# A minibinder against a bacterial methyltransferase family protein

The target is a protein-L-isoaspartate O-methyltransferase family protein from Candidatus Legionella polyplacis. Its site combines helices and loops, with hydrophobic side chains set among polar and charged ones.

Target sequence: MNKKKNNMLKKQLYYGYITDPKILDIFNTIPRHIFVHNKLKTFAYSDMRIPINYNQYMLTPLEEAIILQSLLLKGNEKILEIGTGTGFFTAILSKLSKKIISIDYYEEFIKTAKDKLKILSIKNTKLIKKDFNIYKDNNKHIFDILICTAAINENKISHLLKFLSNGKLFFILKNKLTMKGILFIIHNNKIIKKNILFETITTPIIDHSNKKTFIL

Starting binder, 94 residues: SSFREEFFQELFQEAKKDLLDYLEEVKKLIKKNGKEGWEEQLENAKKMLEVVKMDRPTMKRVEKVAFVMVQVENFLMEKLPPEDKKKLKELIES

A model of the two together, with the target as the first chain:
């Protein structure tokens, strides 16, 4: 299938599932399909989760748009992203913020994401292969926003909170049946607001029980 | 329907056929390597894909197919001899 046909289908599917003009503009700027498995590129803009290696997946465009809208980015933010994955959301955030540090457990993800960001001439990112459970920011960065797109259990929330005294924390909370996208507003180390942005059914064919597969 | 709608329907059907053809080639690699269970899961995924239309409820079926596909690929990348791993990588990129 040639790239010309993929781009045309991209436009048709993209507009069919994403209606917010600001969000459509951002997703038009970053070509989502270059981050997608070659046999799935024609579905890159569909309202579906797209599998990637290590039993991980890309969020749907709508889920990503909801997160992005909730952050109310002004362009001066310093962001810590946990779960680089393909690097697609890293690229989106980089266009809307001052600086991003993005970490992933899997070196393959870091390596491929760096290549995509280089192709797109994105320069305000630092990608680190690291296990977040032991990650310490030795450079003592002060973040405005923490985004964890890897699904976590409730007992991991306190670790995320260590990185943010004031700002916004987004994370995906997993239980047996569902995943919830949750936003915290944090002021002086206290959660002053909690919003559930979306809730979805846990995908039954993906098993993240392997301890080597760090989703956080 | 308009010419644009007919054109996008044709592109969708071409993408669907390309994915079905790919899954059939993956099925051949499974059979050659004798792993039970994955052939049935892949065949069920192919049947699910056959009924996919360009509407929102059916896209969840494409999602399920995609997850089975990647799981089978991961299994094959672990178990295939080097020549067949190379063939699978070439099929993905074709």
């Amino acid at each position: 299938m040639n790239k010309k046909k993929n781009n045309m289908l991209k436009k048709q599917l993209y507009y069919g599932y994403i209606t917010d003009p600001k969000i459509l503009d951002i997703f038009n700027t970053i070509p989502r399909h270059i981050f997608v498995h070659n046999k799935l590129k024609t579905f890159a803009y569909s309202d579906m989760r797209i599998p990637i290696n290590y039993n991980q997946y890309m969020l749907t465009p709508l889920e990503e748009a909801i997160i992005l809208q909730s952050l109310l980015l002004k362009g001066n933010e310093k962001i810590l992203e946990i779960g680089t994955g393909t690097g697609f959301f890293t690229a989106i955030l980089s266009k809307l913020s001052k600086k991003i540090i993005s970490i992933d457990y899997y070196e393959e993800f870091i390596k491929t994401a760096k290549d995509k960001l280089k192709i797109l001439s994105i320069k305000n990112t630092k990608l680190i292969k690291k296990d977040f459970n032991i990650y310490k920011d030795n450079n003592k960065h002060i973040f405005d926003i923490l985004i964890c797109t890897a699904a976590i259990n409730e007992n991991k929330i306190s670790h995320l909170l260590k990185f943010l005294s004031n700002g916004k924390l987004f994370f995906i909370l997993k239980n047996k049946l569902t995943m919830k996208g949750i936003l915290f507003i944090i002021h002086n180390n206290k959660i002053i607001k909690k919003n559930i942005l979306f809730e979805t059914i846990t995908t039954p064919i993906i098993d993240h029980s392997n301890k080597k597969t760090f989703i956080l | 329907s308009s010419f644009r709608e007919e054109f996008f329907q044709e592109l969708f059907q071409e993408a669907k056929k390309d994915l079905l053809d790919y899954l059939e080639e993956v099925k051949k690699l499974i059979k050659k390597n004798g792993k039970e269970g994955w052939e049935e899961q892949l065949e069920n995924a192919k049947k699910m894909l056959e009924v996919v239309k360009m509407d929102r409820p059916t896209m969840k079926r494409v999602e399920k197919v995609a997850f089975v596909m990647v799981q089978v690929e991961n299994f094959l990348m672990e178990k295939l001899p080097p020549e067949d791993k190379k063939k699978l990588k070439e099929l993905i990129e074709s």

Binder helix 3 initially lies across target His37, Leu40, Phe43, Met48 and Pro51. Helix 1 meets target Lys39, Thr42 and Phe43, while the backbone of helix 4 hydrogen-bonds to target Asn38 and Lys39.

All structures and binding effects here are computed, not measured. Each variant is made from and compared with the template, the best design so far.

## Helix 3 and its neighbours on helix 1

Variant 1, M59I/V70F on helix 3, is predicted to weaken binding. Binder Phe70 extends the valine's contact with target Pro51 to His37, Ile52 and Asn53, and Ile59 meets target Phe43. However, the binder shifts and its Phe67 leaves target Arg49 and Pro51, which may outweigh those gains.

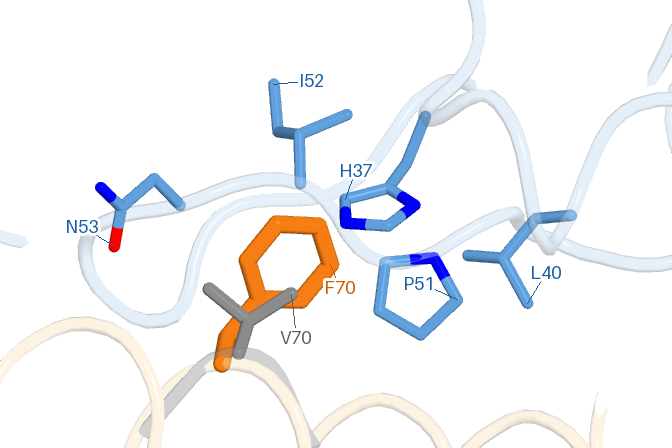
V70F, with the old side chain in gray and the new in orange, beside target His37, Pro51, Ile52 and Asn53 in blue. Dashes in these pictures mark polar contacts in a single prediction; the discussion ignores those that don't recur across predictions.

Variant 2, A15V/M69L/Q71E, has a strongly negative predicted effect. On helix 1, Val15 adds a contact with target Phe43, while position 71 stays peripheral. Binder Met69 rests against target His37 and Leu40, but the shorter, branched leucine only grazes His37, a plausible source of the loss.

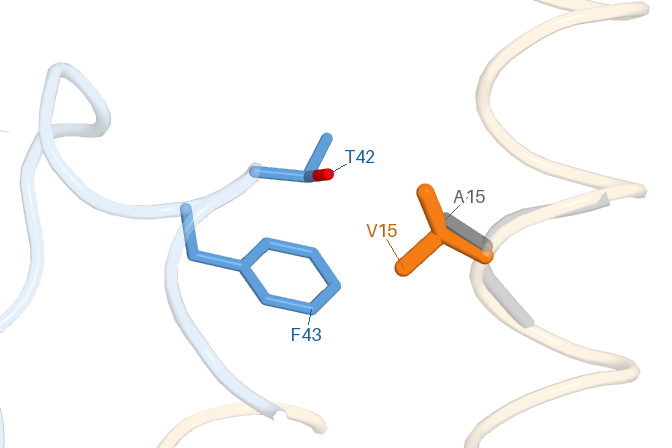
A15V beside target Thr42 and Phe43.

With K64E/F67V/V70F, variant 3 leaves predicted binding about the same. Binder position 64 has no lasting contact either way. Val67 trades the phenylalanine's broad packing for target Ile205, while Phe70 again spreads around target Pro51. Gains and losses may cancel in the shifted pose, and the starting design remains the template.

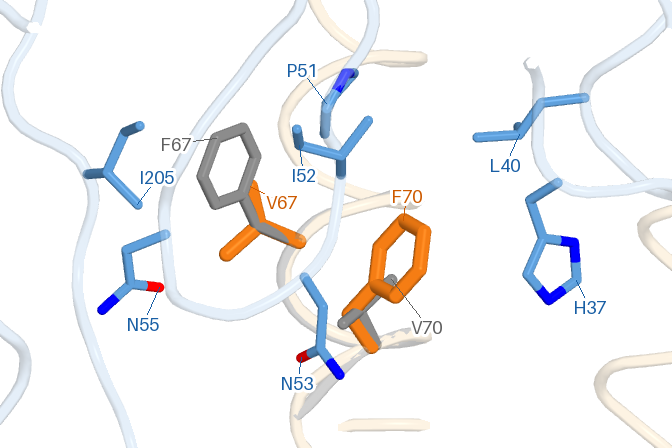
F67V/V70F with target His37, Pro51, Asn53 and Ile205.

Variant 4, F8M/R56M, outperforms the template in silico. Binder position 8 moves from target Met8 to Phe43, and loop residue 56 gives up its salt bridge to target Asp47. As the pose shifts, binder Arg4 takes over that bridge, and binder Phe3 and Phe7 meet target Lys11 and Asn7, respectively. Closer engagement of helix 1 may explain the gain, though neither mutation is isolated. Both are carried forward in the new template.

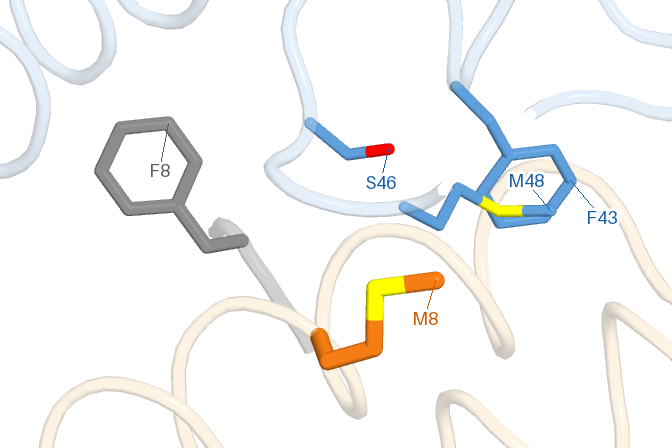
F8M near target Phe43, Ser46 and Met48.

## Along the face of helix 1

Variant 5, A15M/L19G/E63N, is predicted to diminish binding sharply, and no reliable complex emerges. In the template, Ala15 sits against target Thr42 and Phe43, Leu19 against target Lys39, and Glu63 against target Met48. Methionine may crowd the first spot, while glycine removes a side chain and could loosen the helix.

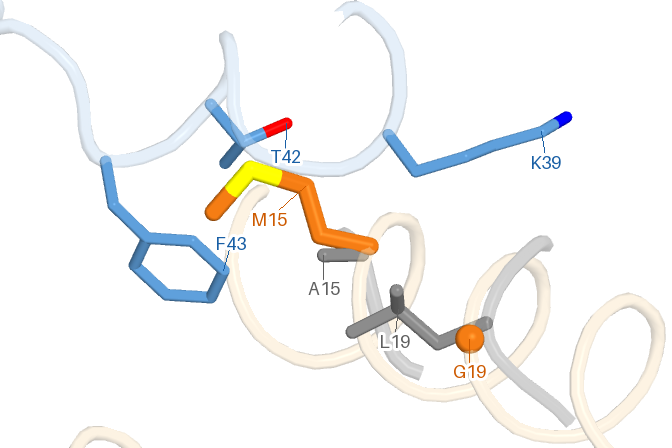
A15M/L19G laid onto the template's pose, beside target Lys39, Thr42 and Phe43.

In variant 6, E10P/L11I, the modelled interaction gets weaker. Binder Pro10 loses the glutamate's salt bridge to target Lys3. Leu11 nestles among target Lys4, Thr42 and Phe43, whereas isoleucine only brushes Lys5 and Thr42. Proline may also distort helix 1, which would fit the loss of its bridge to target Asp47.

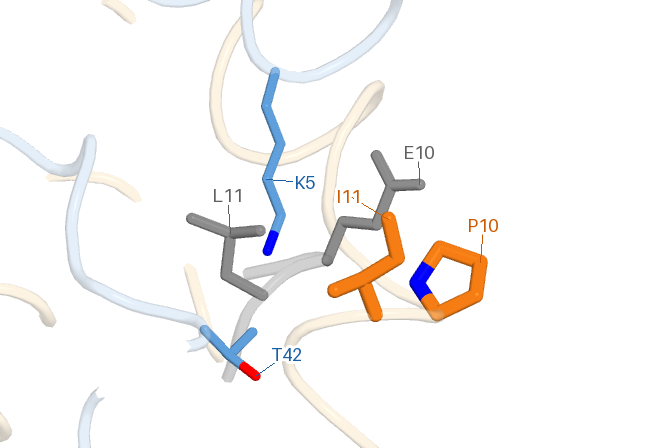
E10P/L11I with target Lys5 and Thr42.

Variant 7, L19M/K64R/S94G, underperforms by a wide margin in silico. Binder position 19 moves from target Lys39 to Leu40, Arg64 finds target Pro204, and residue 94 stays marginal. The binder shifts toward target Ile206 and Asp207 while its Phe3, Arg4 and Phe7 lose contacts, apparently a poor exchange.

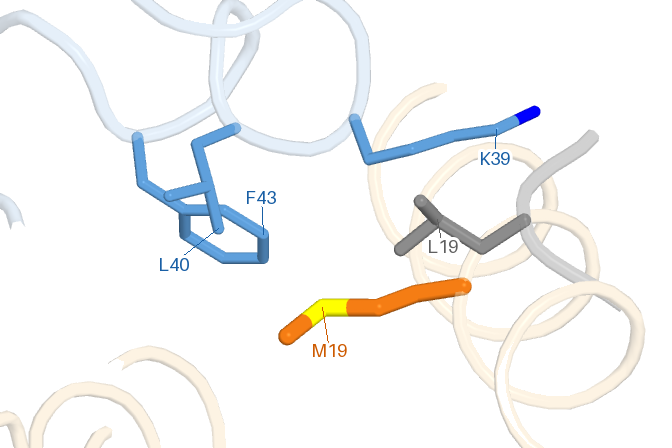
L19M beside target Lys39, Leu40 and Phe43.

For variant 8, F7M/F12K/I92V, the predicted effect is strongly negative. On helix 4, Val92 preserves the contacts with target His37 and Asn38, so helix 1 is the likelier cause. There Met7 only skims target Lys4, where the aromatic ring covered Lys4 and Asn7, and Lys12 brings a charge near hydrophobic target Met8. The bridge to target Asp47 also breaks.

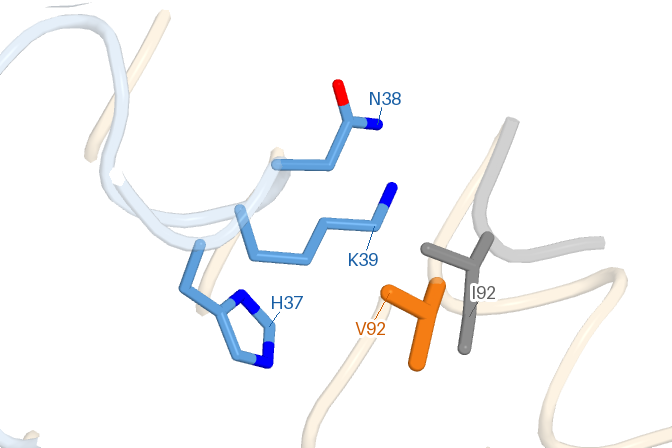
I92V beside target His37, Asn38 and Lys39.

## The central patch and adjoining loop

Variant 9, L11Y/E63K/L91M, is predicted to weaken binding greatly, and the binder cannot be placed with confidence. Tyrosine may be too large for the leucine's niche by target Phe43, and Lys63 reverses a charge beside target Met48. Binder Leu91 has little contact to lose.

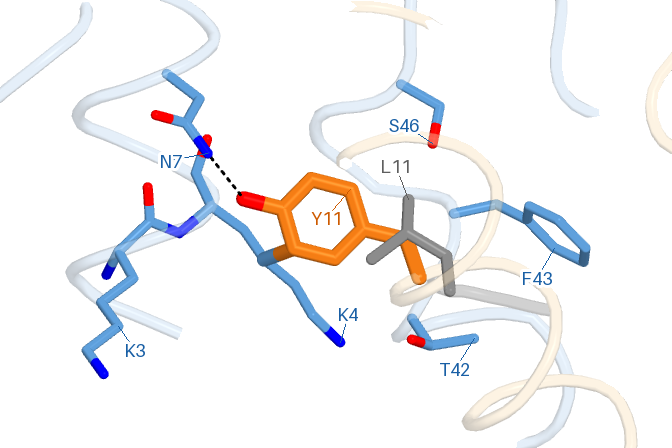
L11Y among target Lys4, Asn7, Thr42 and Phe43.

With F7I/A66Q/E73R, variant 10 underperforms heavily in silico and has no dependable pose. The template's small Ala66 fits against target Leu40 and Pro51, where glutamine may lack room. Arginine is an unlikely substitute for binder Glu73 in hydrogen-bonding to target His37, and Ile7 removes an aromatic surface from helix 1.

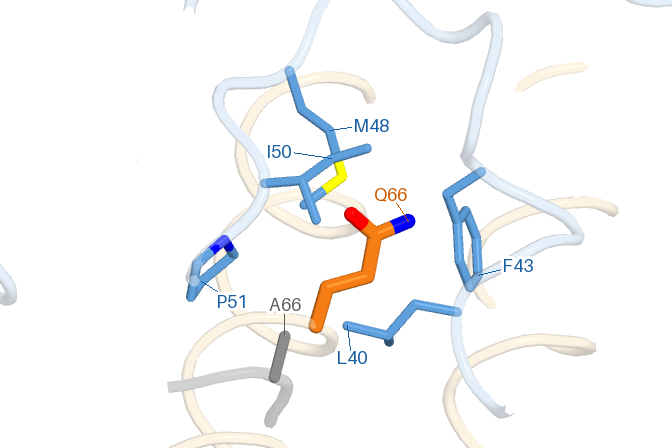
A66Q laid onto the template's pose, near target Leu40, Phe43, Met48 and Pro51.

Variant 11, Y22D/M59N/E63W, makes the modelled interaction much weaker, leaving its geometry uncertain. In the template, Tyr22 leans on target Lys39, and both Met59 and Glu63 touch target Met48. Short polar residues at 22 and 59 probably sacrifice packing, while Trp63 may add too much bulk.

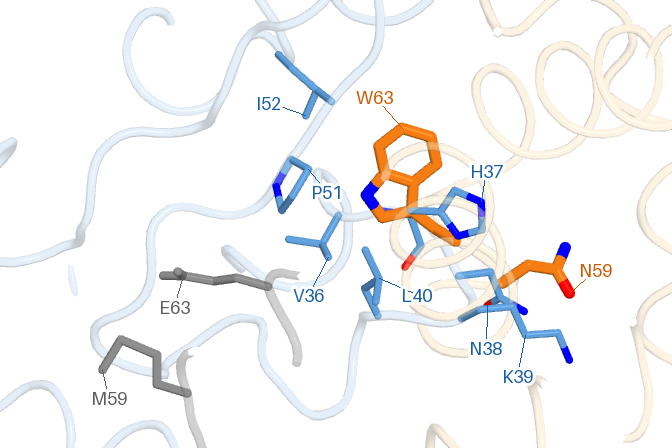
M59N/E63W laid onto the template's pose, with target His37, Leu40, Pro51 and Ile52.

Variant 12, R4S/V62F/F67Y, is predicted to diminish binding substantially. Binder Phe62 adds target Leu40 to the valine's contacts, and Tyr67 hydrogen-bonds to target Asn55. Ser4, however, cannot keep the salt bridge to target Asp47, and binder Phe3, Phe7 and Met8 lose contacts. The missing charge or the added bulk could each displace helix 1.

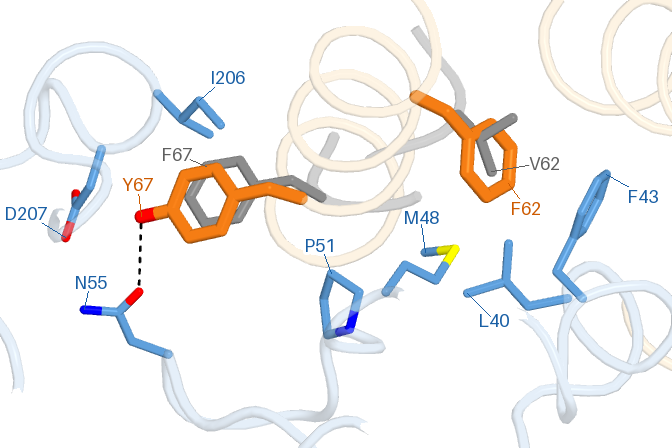
V62F/F67Y with target Leu40, Phe43, Met48, Asn55 and Ile206.

Variant 13, F7W/F67H/V70F, is predicted to boost binding. The larger ring of binder Trp7 covers target Lys3 as well as Lys4 and Asn7. His67 exchanges the phenylalanine's contact with target Ile205 for hydrogen bonds to Asn55 and Tyr57, a sensible match for this polar loop. Binder Phe70 adds target His37 and Leu40, and binder Asn74 gains a hydrogen bond to target Asn53. Since V70F also appears in variants 1 and 3, any benefit from it seems to depend on context. This variant becomes the template.

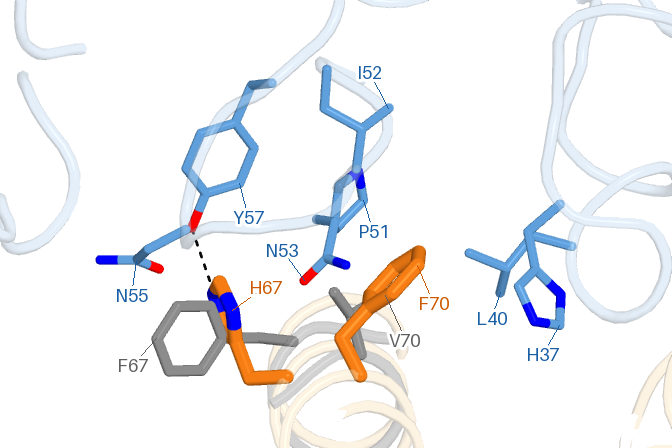
F67H/V70F against target His37, Leu40, Pro51, Asn53, Asn55 and Tyr57.

## Around target His37 and the amino-terminal lysines

For variant 14, E14Q/M69H, the modelled interaction gets far weaker, with no trustworthy placement. Glutamine removes the charge that pairs binder Glu14 with target Lys4. Histidine, more rigid and polar than Met69, may fit poorly against target His37 and Leu40.

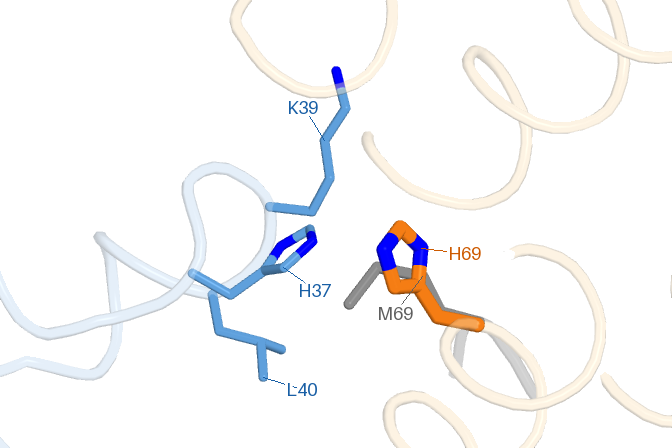
M69H near target His37, Lys39 and Leu40.

Variant 15, M8S/L11W/F12L, has a large negative predicted effect. Binder Ser8 and Leu12 make no stable contact, and Trp11 turns toward target Lys5 and Met8, so all three positions leave target Phe43. Binder Trp7 also loses its partners, suggesting that this face of helix 1 needs closely matched side-chain sizes.

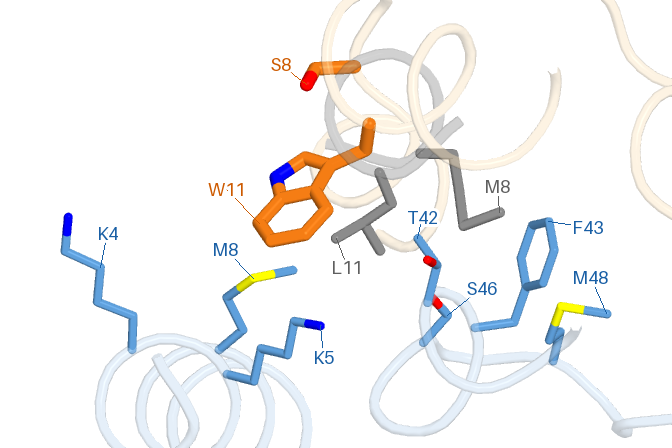
M8S/L11W with target Lys5, Met8, Thr42 and Phe43.

Variant 16, E14Q/Y22F/E93V, is predicted to weaken binding severely. Binder Phe22 retains the packing against target Lys39, and Val93 gains a backbone hydrogen bond to target Asn38. Gln14 loses target Lys4 and Thr42, and Trp7 comes away from target Lys3 and Lys4. Together with variant 14, this points to the charge of Glu14, although E14Q is not tested alone.

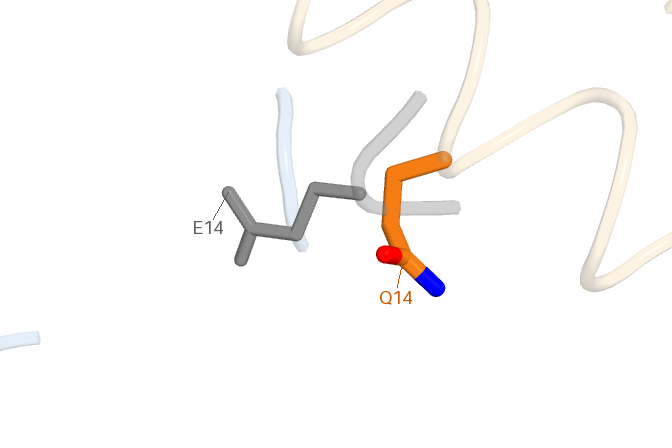
E14Q, with no target residue near enough to be drawn.

With E73T/N74E on helix 3, variant 17 greatly underperforms in silico and yields no convincing complex. The template's Glu73 and Asn74 hydrogen-bond to target His37 and Asn53, respectively. Threonine may be too short for the first bond, and glutamate changes both reach and charge at the second.

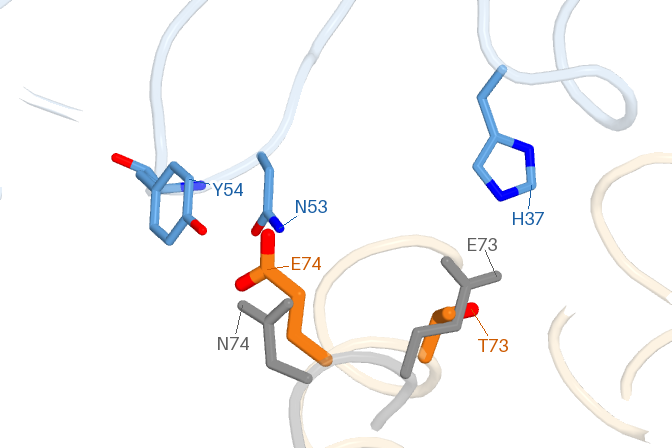
E73T/N74E laid onto the template's pose, beside target His37, Asn53 and Tyr54.

In variant 18, R4Y/L11H, the predicted effect is strongly negative. Binder Tyr4 settles against target Met8, giving up the arginine's salt bridge and hydrogen bond to target Asp47. His11 keeps only a light touch on target Thr42. Helix 1 thus loses both a charged and a hydrophobic anchor, which may explain the shifted pose.

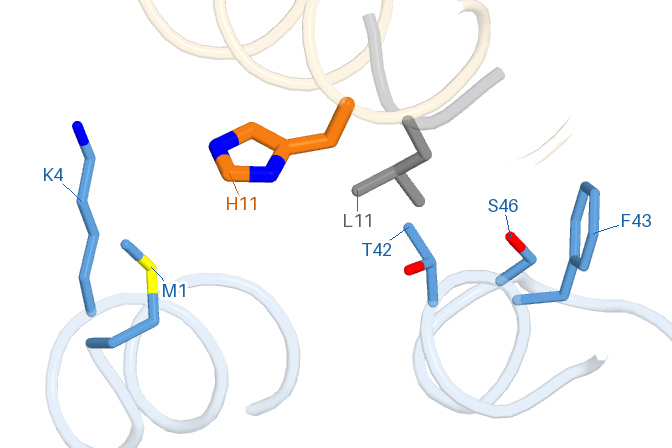
L11H near target Lys4, Thr42 and Phe43.

## The whole interface

The best design is variant 13, carrying F7W/F8M/R56M/F67H/V70F relative to the starting binder, which it far outperforms in silico. Its interface is predicted with confidence.

Final sequence: SSFREEWMQELFQEAKKDLLDYLEEVKKLIKKNGKEGWEEQLENAKKMLEVVKMDMPTMKRVEKVAHVMFQVENFLMEKLPPEDKKKLKELIES

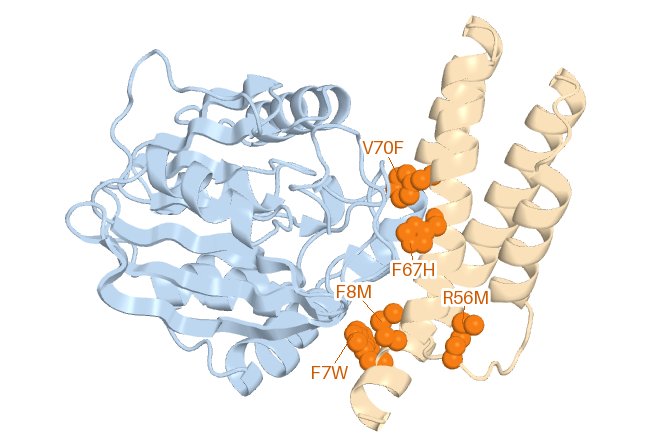
The final complex, with the target in pale blue, the binder in pale orange and the mutated side chains as orange spheres.

Because the mutations come in groups, preferences at single positions are inferences. On helix 1, the predictions favor complementary charges: Arg4 for target Asp47, and Glu10, Glu14 and Asp18 for target Lys3, Lys4 and Lys39. They also favor a large aromatic at binder position 7 against the lysine side chains, with binder Met8, Leu11 and a small Ala15 around target Phe43.

On helix 3, they favor compact Val62 and Ala66 over the hydrophobic centre, flanked by flexible Met59 and Met69 and, in a suitable context, Phe70. Polar binder residues supply the hydrogen bonds: His67 to target Asn55 and Tyr57, Glu73 to target His37, and Asn74 to target Asn53. Helix 4 holds target Asn38 and Lys39 through its backbone.

The predictions disfavor proline or glycine within helix 1, rings or β-branching at position 11, extra bulk at the small central positions, and removal of the helix 1 salt bridges. New peripheral contacts are not expected to make up for dislodging helix 1.